A loop-borne phenylalanine is the most distinctive residue of this site on 5-hydroxyisourate hydrolase from Ridgeia piscesae, the target of a 73-residue helical minibinder. All structures and binding outcomes here are computed predictions, not measurements.

Target sequence: MANADRLRLLKGHLQTQPTMASGSPLTTHVLDTAQGHPAQNLPITLFRQTAPAQWQQLSSGTTNADGRCPNIISRSEFVNGRYKLTFDTGAYFRQNNQAGFYPYVDVVFEISDPGVHYHVPLLLSPFGYSTYRGS

Starting binder: QSEEEKFEKLIEKFVEYLRKKKKKNPKLYGEFIKSEEDFERILEQQKQQIKNIQQFEGSAEEFEKELEKIMNQ

A model of the two together, with the target as the first chain:
């Protein structure tokens, strides 16, 4: 493997290593790219789809000082299905006396192997956002 | 200068502001973004999001006021 591939392995998305998934199977992390710090006190809600256009709320919380929301779902609850993370970016920007374009951000994704770890972060500014799937 | 050209300059100013924020705290940004190439892709995505928003609303003057609030805190 080349050196670049070894660095990408350190990002944790390679599944060739035997890793016991003992922690939370789903994590997130929010960066405020315009202020240059983690987004603290951003409300996050996790849903799972139960039928077309029907969502069951599984948990809710707020980001901590590191911009993380620990324990968003337990391994026993994490099954195959379609999930949605709702980031209440409107509440976040209001607490900062800012106007953000996005009143909230929904990230919808499919889980077909709940035994592995999924990381779904948000890179946020008042006028834009980016997300990706990490591991 | 057309309204469109003024928007383009403001968008580039904001994108450069985001680059400066990353340069001031590269350790923090490195927790989220693993390469310079990935960061530039994120900036381009946000730039396109801003362009799409401005296509449907607002004056360059209003946009400039919002940017100044963000960049001057």
């Amino acid at each position: 493997m080349a050196n670049a591939d070894r660095l990408r392995l350190l990002k944790g998305h390679l599944q060739t290593q035997p890793t016991m998934a003992s922690g939370s199977p789903l994590t997130t992390h929010v960066l405020d790219t315009a202020q240059g710090h983690p987004a603290q006190n951003l409300p996050i809600t996790l849903f799972r789809q139960t039928a077309p256009a029907q969502w069951q709320q599984l948990s809710s919380g707020t980001t901590n000082a590191d911009g993380r929301c620990p324990n968003i779902i337990s391994r026993s609850e994490f099954v195959n299905g379609r999930y949605k993370l709702t980031f209440d970016t409107g509440a976040y920007f209001r607490q900062n006396n800012q106007a953000g374009f996005y009143p909230y951000v929904d990230v919808v994704f499919e889980i077909s192997d709940p035994g592995v770890h999924y990381h779904v972060p948000l890179l946020l500014s008042p006028f834009g956002y980016s997300t990706y799937r990490g591991s | 200068q057309s309204e469109e050209e003024k928007f383009e300059k403001l968008i580039e100013k904001f994108v450069e502001y985001l680059r400066k924020k990353k340069k001031k705290n590269p350790k923090l940004y490195g927790e989220f973004i693993k390469s310079e190439e990935d960061f530039e892709r994120i900036l381009e995505q946000q730039k396109q999001q801003i362009k799409n928003i401005q296509q449907f609303e607002g004056s360059a003057e209003e946009f400039e006021k919002e940017l100044e609030k963000i960049m001057n805190q």

Residues are the binder's unless marked as the target's. That phenylalanine, target F127, starts out surrounded by F14 on helix 1, I50 and I53 on helix 3, and F63, L67 and I70 on helix 4. Helix 1 also meets target A34 and Q35, while helix 2 lies across the strand residues around target L31. Each variant is built on and compared with the incumbent, the best design so far.

Predicted binding after K34Q+E66V+I70F is far weaker. Loop position 34 makes no lasting contact either way, and V66 on helix 4 settles against target F127. F70 keeps target P126 but trades F127 for Q98 and A99, suggesting that a ring fits poorly where isoleucine sat.

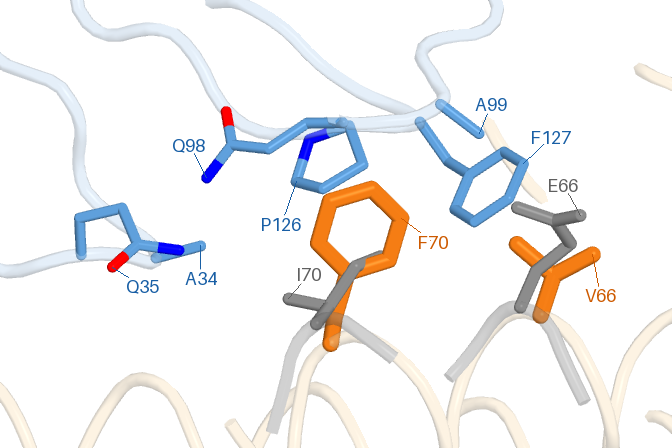
I70F and E66V near target Q98, A99, P126 and F127, with old side chains gray, new ones orange and target residues blue. Each close-up shows one of several predicted models, with close polar atoms joined by dashes; the description keeps to bonds found in a majority of the models.

If we introduce I50D+I53T, the model predicts much looser binding and cannot place the binder reliably. Both isoleucines covered target F127, and I53 also met target F101. Polar replacements, especially a charged one, are probably costly to bury against these rings.

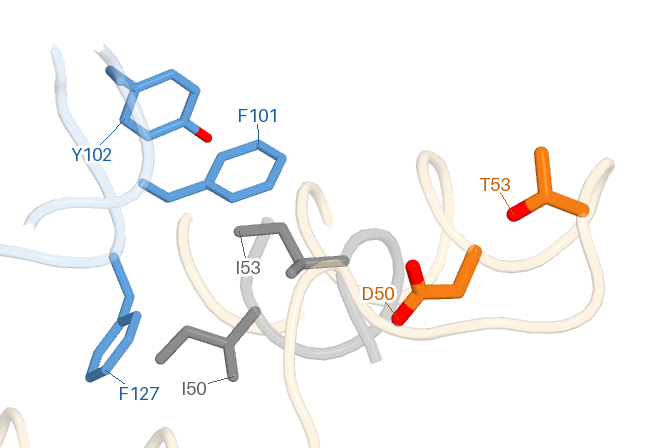
I53T and I50D, laid onto the earlier pose, near target F101, Y102 and F127.

Variant Y17H+K21Q has higher predicted affinity and becomes the incumbent. On helix 1, H17 keeps the hydrogen bond to the backbone of target A34 with a smaller ring, and Q21 shifts from target A34 and Q35 to Q35 and G36. Elsewhere, L18 reaches target T33, E66 meets target F127, and E31 forms a salt bridge with target R68. Shorter side chains may let the binder seat more closely.

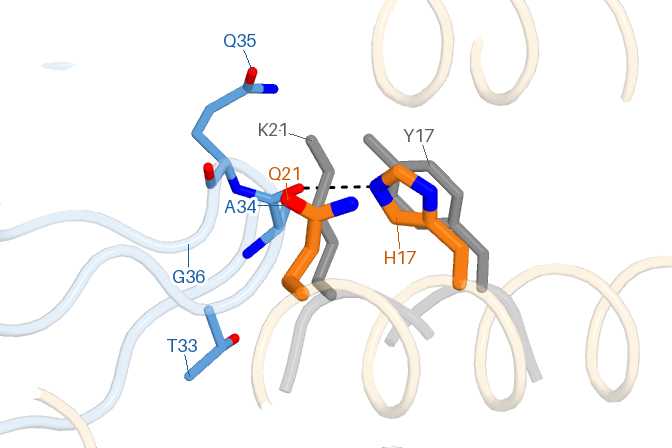
K21Q and Y17H beside target T33, A34, Q35 and G36.

Modelled binding after F14L+L28D+E31D+F32D is far weaker. L14 loses touch with target S125. On helix 2, D28 keeps target P38 but releases L31 and H37, while D31 preserves the salt bridge. D32 hydrogen-bonds to target H29 and H119 but gives up the phenylalanine's contacts with target V30, L31 and L123. The new bonds apparently cannot repay the lost nonpolar cover.

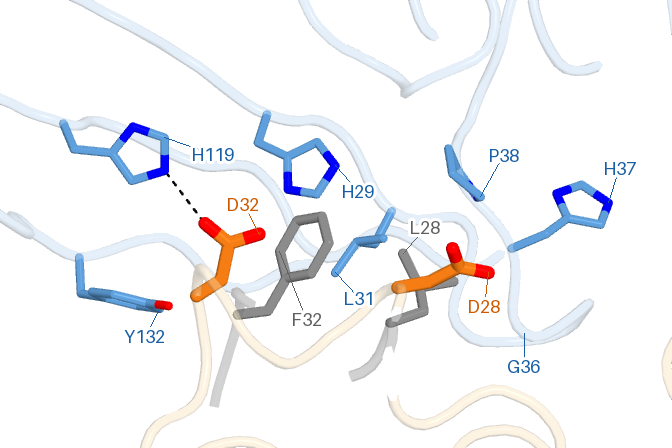
F32D and L28D near target H29, L31, H37, P38 and H119.

With Y29F+E31R, we see looser predicted binding. F29 retains target L31 and G36 and adds T33. R31 pairs with target D66, abandoning target H29 and R68. Reversing the charge beside that arginine is a plausible cause, though the swaps are not tested separately.

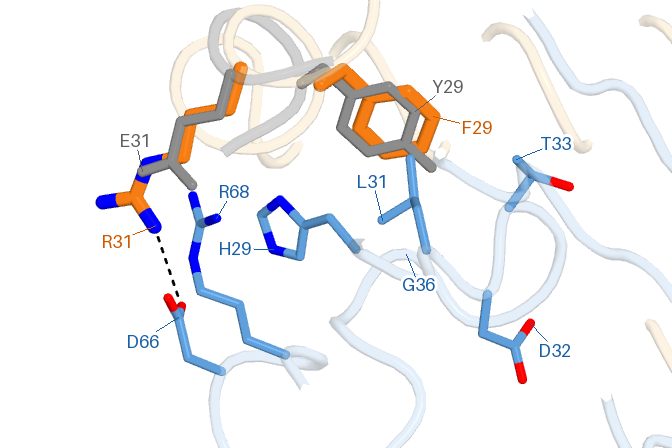
Y29F and E31R near target H29, L31, T33, D66 and R68.

Variant Q46E+K51R+I70V raises computed affinity and takes over as the incumbent. On helix 3, E46 keeps the hydrogen bond to target S125, perhaps as a better acceptor, and R51 remains off the interface. The smaller V70 still touches target P126 and F127, and F14 gains contact with that ring. The largely unchanged contacts do not reveal which swap helps.

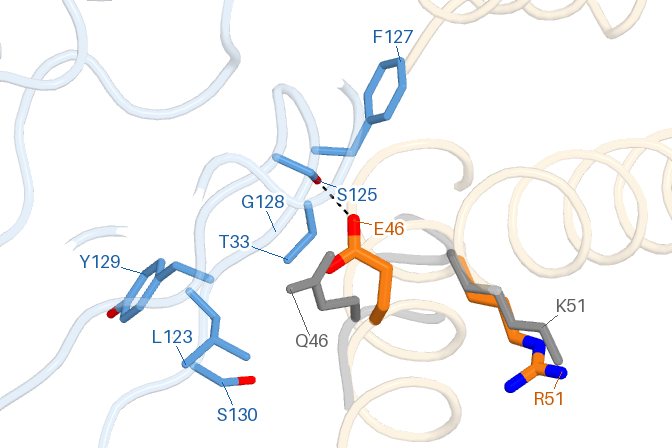
Q46E and K51R, shown with target L123, S125, G128 and S130.

Binding after L18Y+I42Q+I53V+V70M is predicted to be far weaker. Y18 loses target A34, and V53 no longer reaches target F127. Q42 turns a nonpolar contact with target S130 into a hydrogen bond. M70 adds target A34, but L67 comes away from target F127, so thinner cover of that ring may contribute.

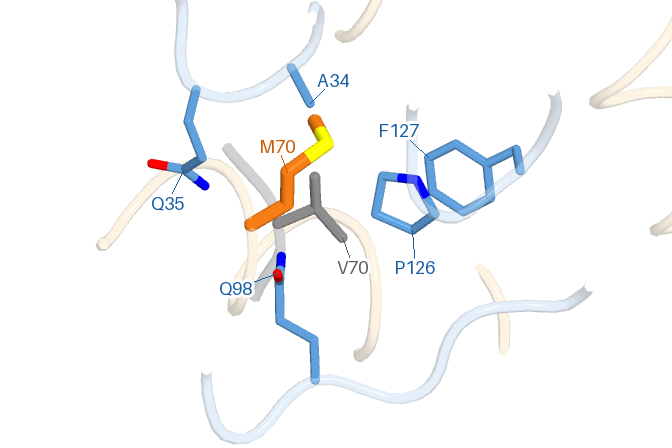
V70M beside target A34, Q35, P126 and F127.

If we introduce Q21T+L28M+I42E+E46D, predicted binding is much looser, with no dependable placement. The swaps alter side chains that met target Q35, L31, L123 and S125, respectively. E42 may bring charge against target L123, and D46 may fall short of target S125, but neither idea can be checked without a reliable structure.

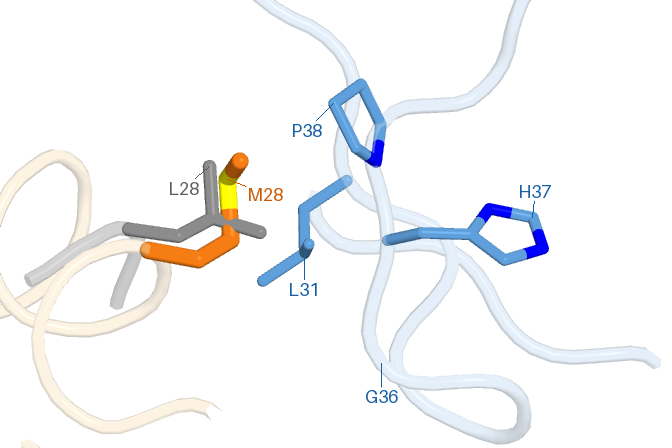
L28M near target L31, G36, H37 and P38.

Variant Y29F+Q54K+E57L+E66K has higher modelled affinity and is the new incumbent. F29 replaces a hydrogen bond to the backbone of target T33 with nonpolar contact, and neither K54 nor K66 steadily touches the target. E57 only grazed target F101, whereas L57 rests on target F127, and neighboring F56 now meets target F101. Extending the hydrophobic patch is a likely benefit. Y29F has now appeared in both a loss and a gain, so its own effect is unclear.

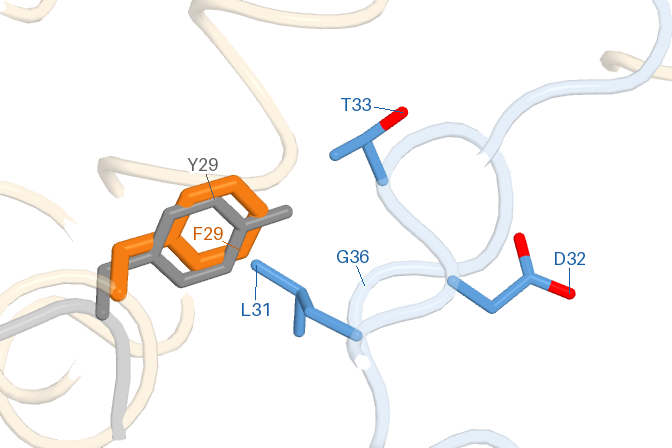
Y29F beside target L31, D32, T33 and G36.

Predicted binding after F14I+L18V+I50E+F63W is far weaker, and the binder's position becomes uncertain. F14, I50 and F63 all touched target F127, and L18 lay against target T33 and A34. Shrinking helix 1 side chains while adding charge and bulk around the ring probably disrupts the fit.

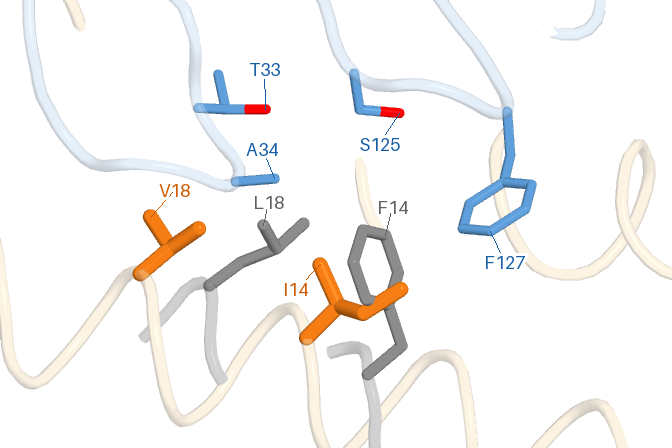
F14I and L18V, overlaid on the earlier pose, near target T33, A34, S125 and F127.

With F14L+L18R+E46K+Q73I, the model again predicts much looser binding and finds no trustworthy arrangement. L14 removes a ring that spanned target A34, S125 and F127, and I73 replaces the terminal glutamine beside target Q98. R18 and K46 put positive charge where a nonpolar contact and a hydrogen bond to target S125 had been, which may suit neither position.

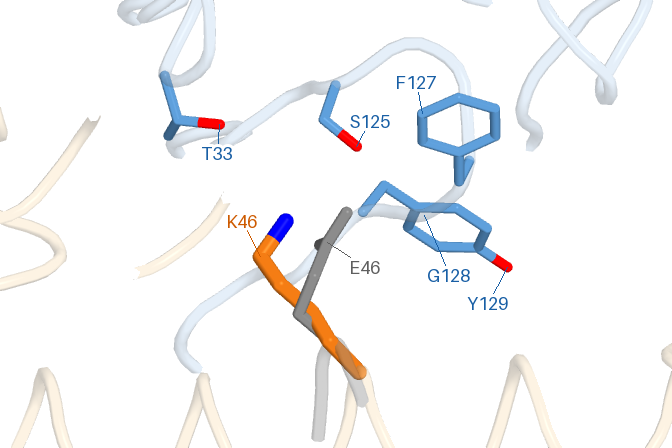
E46K, superimposed on the earlier pose, near target T33, S125, F127 and G128.

Variant L28T+F29Y+I50F+Q73T has lower computed affinity than the incumbent. T28 loses target L31, Y29 restores the bond to the backbone of target T33, and T73 hydrogen-bonds to target Q35 and Q98. F50 still meets target F127, but L57 no longer does. As with F32D, added polar bonds seem not to offset lost hydrophobic contact.

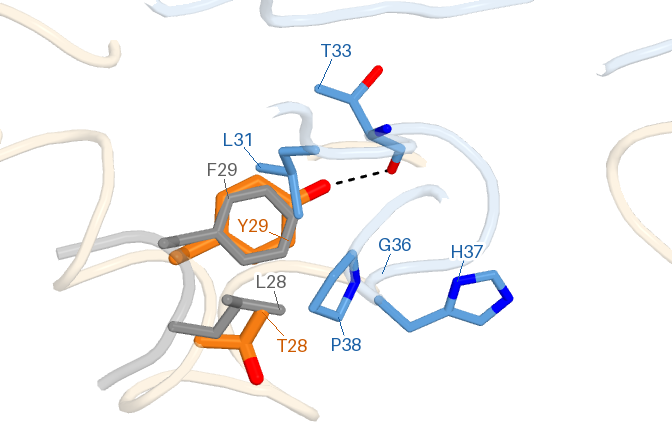
L28T and F29Y near target L31, T33, G36, H37 and P38.

Binding after I42S+I50L+K69M is predicted to be weaker. I42 lay against target Y132, whereas S42 only brushes target L123 and S130, and Q45 loses its hydrogen bond to target S130. L50 keeps target F127, and position 69 stays clear of the interface. The small serine probably leaves this edge underfilled.

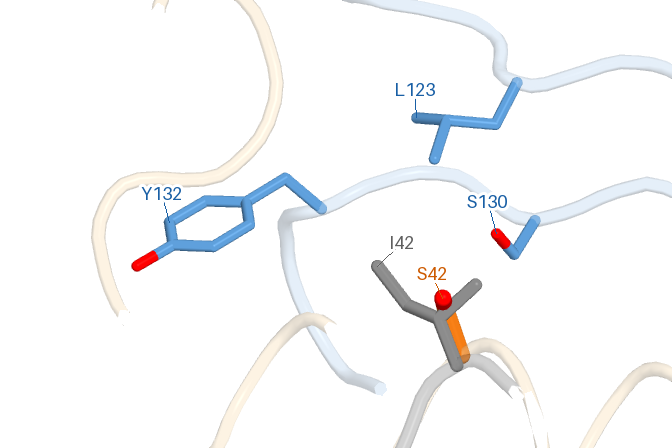
I42S near target L123, S130 and Y132.

If we introduce E46L+F56L+F63M, predicted binding loosens. L46 touches target G128 but cannot hydrogen-bond to target S125. L56 and M63 keep their partners, target F101 and F127, though without aromatic rings. Either the missing bond or poorer packing could account for the decline.

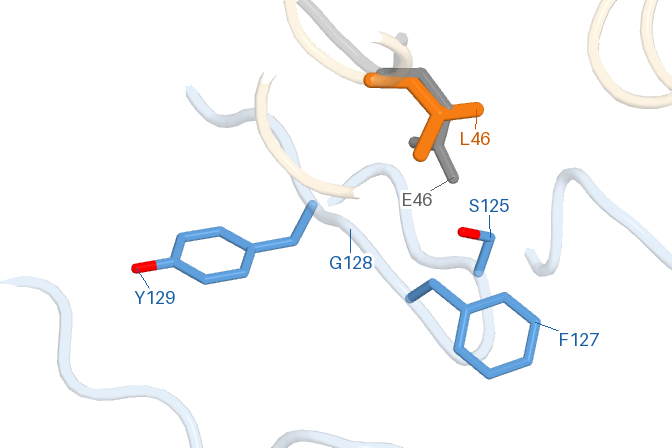
E46L beside target S125, F127, G128 and Y129.

Variant L18F+E46K has lower predicted affinity. F18, like Y18 earlier, keeps target T33 and loses A34. K46 bonds to target T33 instead of S125, and F14 also leaves that serine. The bulkier ring and the redirected side chain may together unseat helix 1.

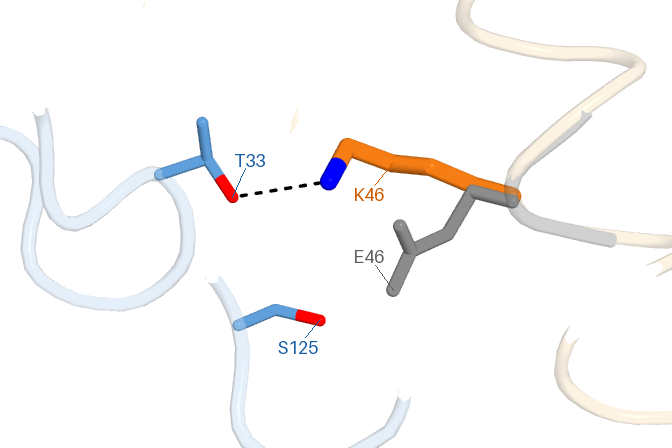
E46K near target T33 and S125, with the old binder laid onto the new pose.

Modelled binding after Q21P+F56Y is weaker. Y56 keeps target F101, and P21 still meets target A34 while trading G36 for Q35. However, H17 loses its bond to the backbone of target A34, and F14 loses target A34 and S125, consistent with proline distorting helix 1.

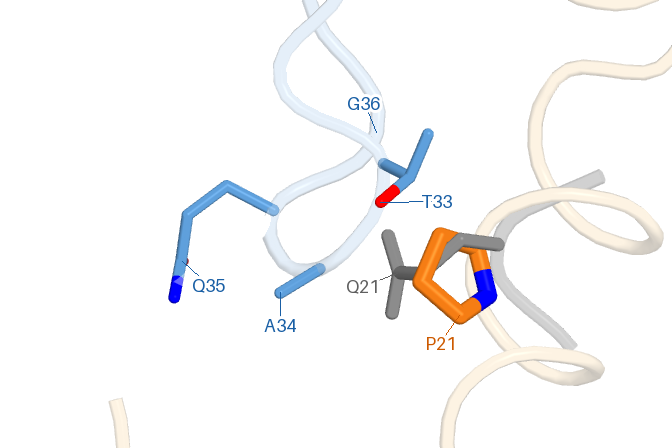
Q21P beside target T33, A34, Q35 and G36.

The best design overall carries Y17H+K21Q, Q46E+K51R+I70V and Y29F+Q54K+E57L+E66K. It is predicted to bind far more strongly than the start, and its interface is modelled with confidence.

Final binder: QSEEEKFEKLIEKFVEHLRKQKKKNPKLFGEFIKSEEDFERILEQEKQQIRNIKQFLGSAEEFEKKLEKVMNQ

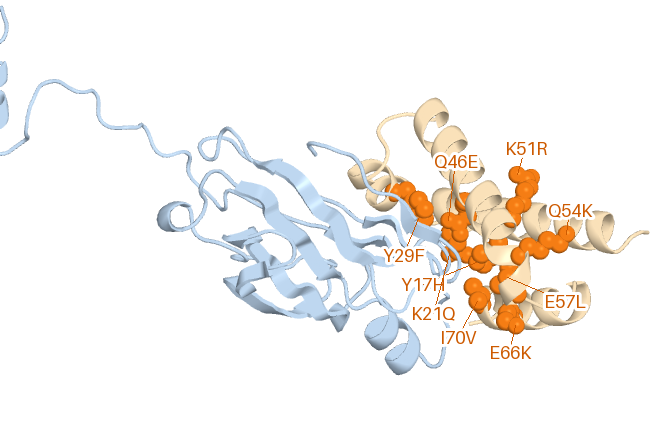
The final complex, with the target pale blue, the binder pale orange and side chains that differ from the start as orange spheres.

Because the swaps come in groups, preferences at single positions remain inferences. The predictions favor a hydrophobic enclosure for target F127 and neighboring F101: aromatic F14, F56 and F63, aliphatic I50, I53, L57 and L67, and a compact valine at 70. They favor a second nonpolar patch, with L28, F29 and F32 over target L31 and its neighbors, I42 against target Y132, and leucine at 18 against target T33 and A34.

The favored polar contacts are H17 to the backbone of target A34, Q21 along the same stretch, E31 to target R68, and E46 to target S125. The predictions disfavor charged or small polar residues in either nonpolar patch, bulkier side chains at 18 or 70, lysine or leucine at 46, and proline within helix 1.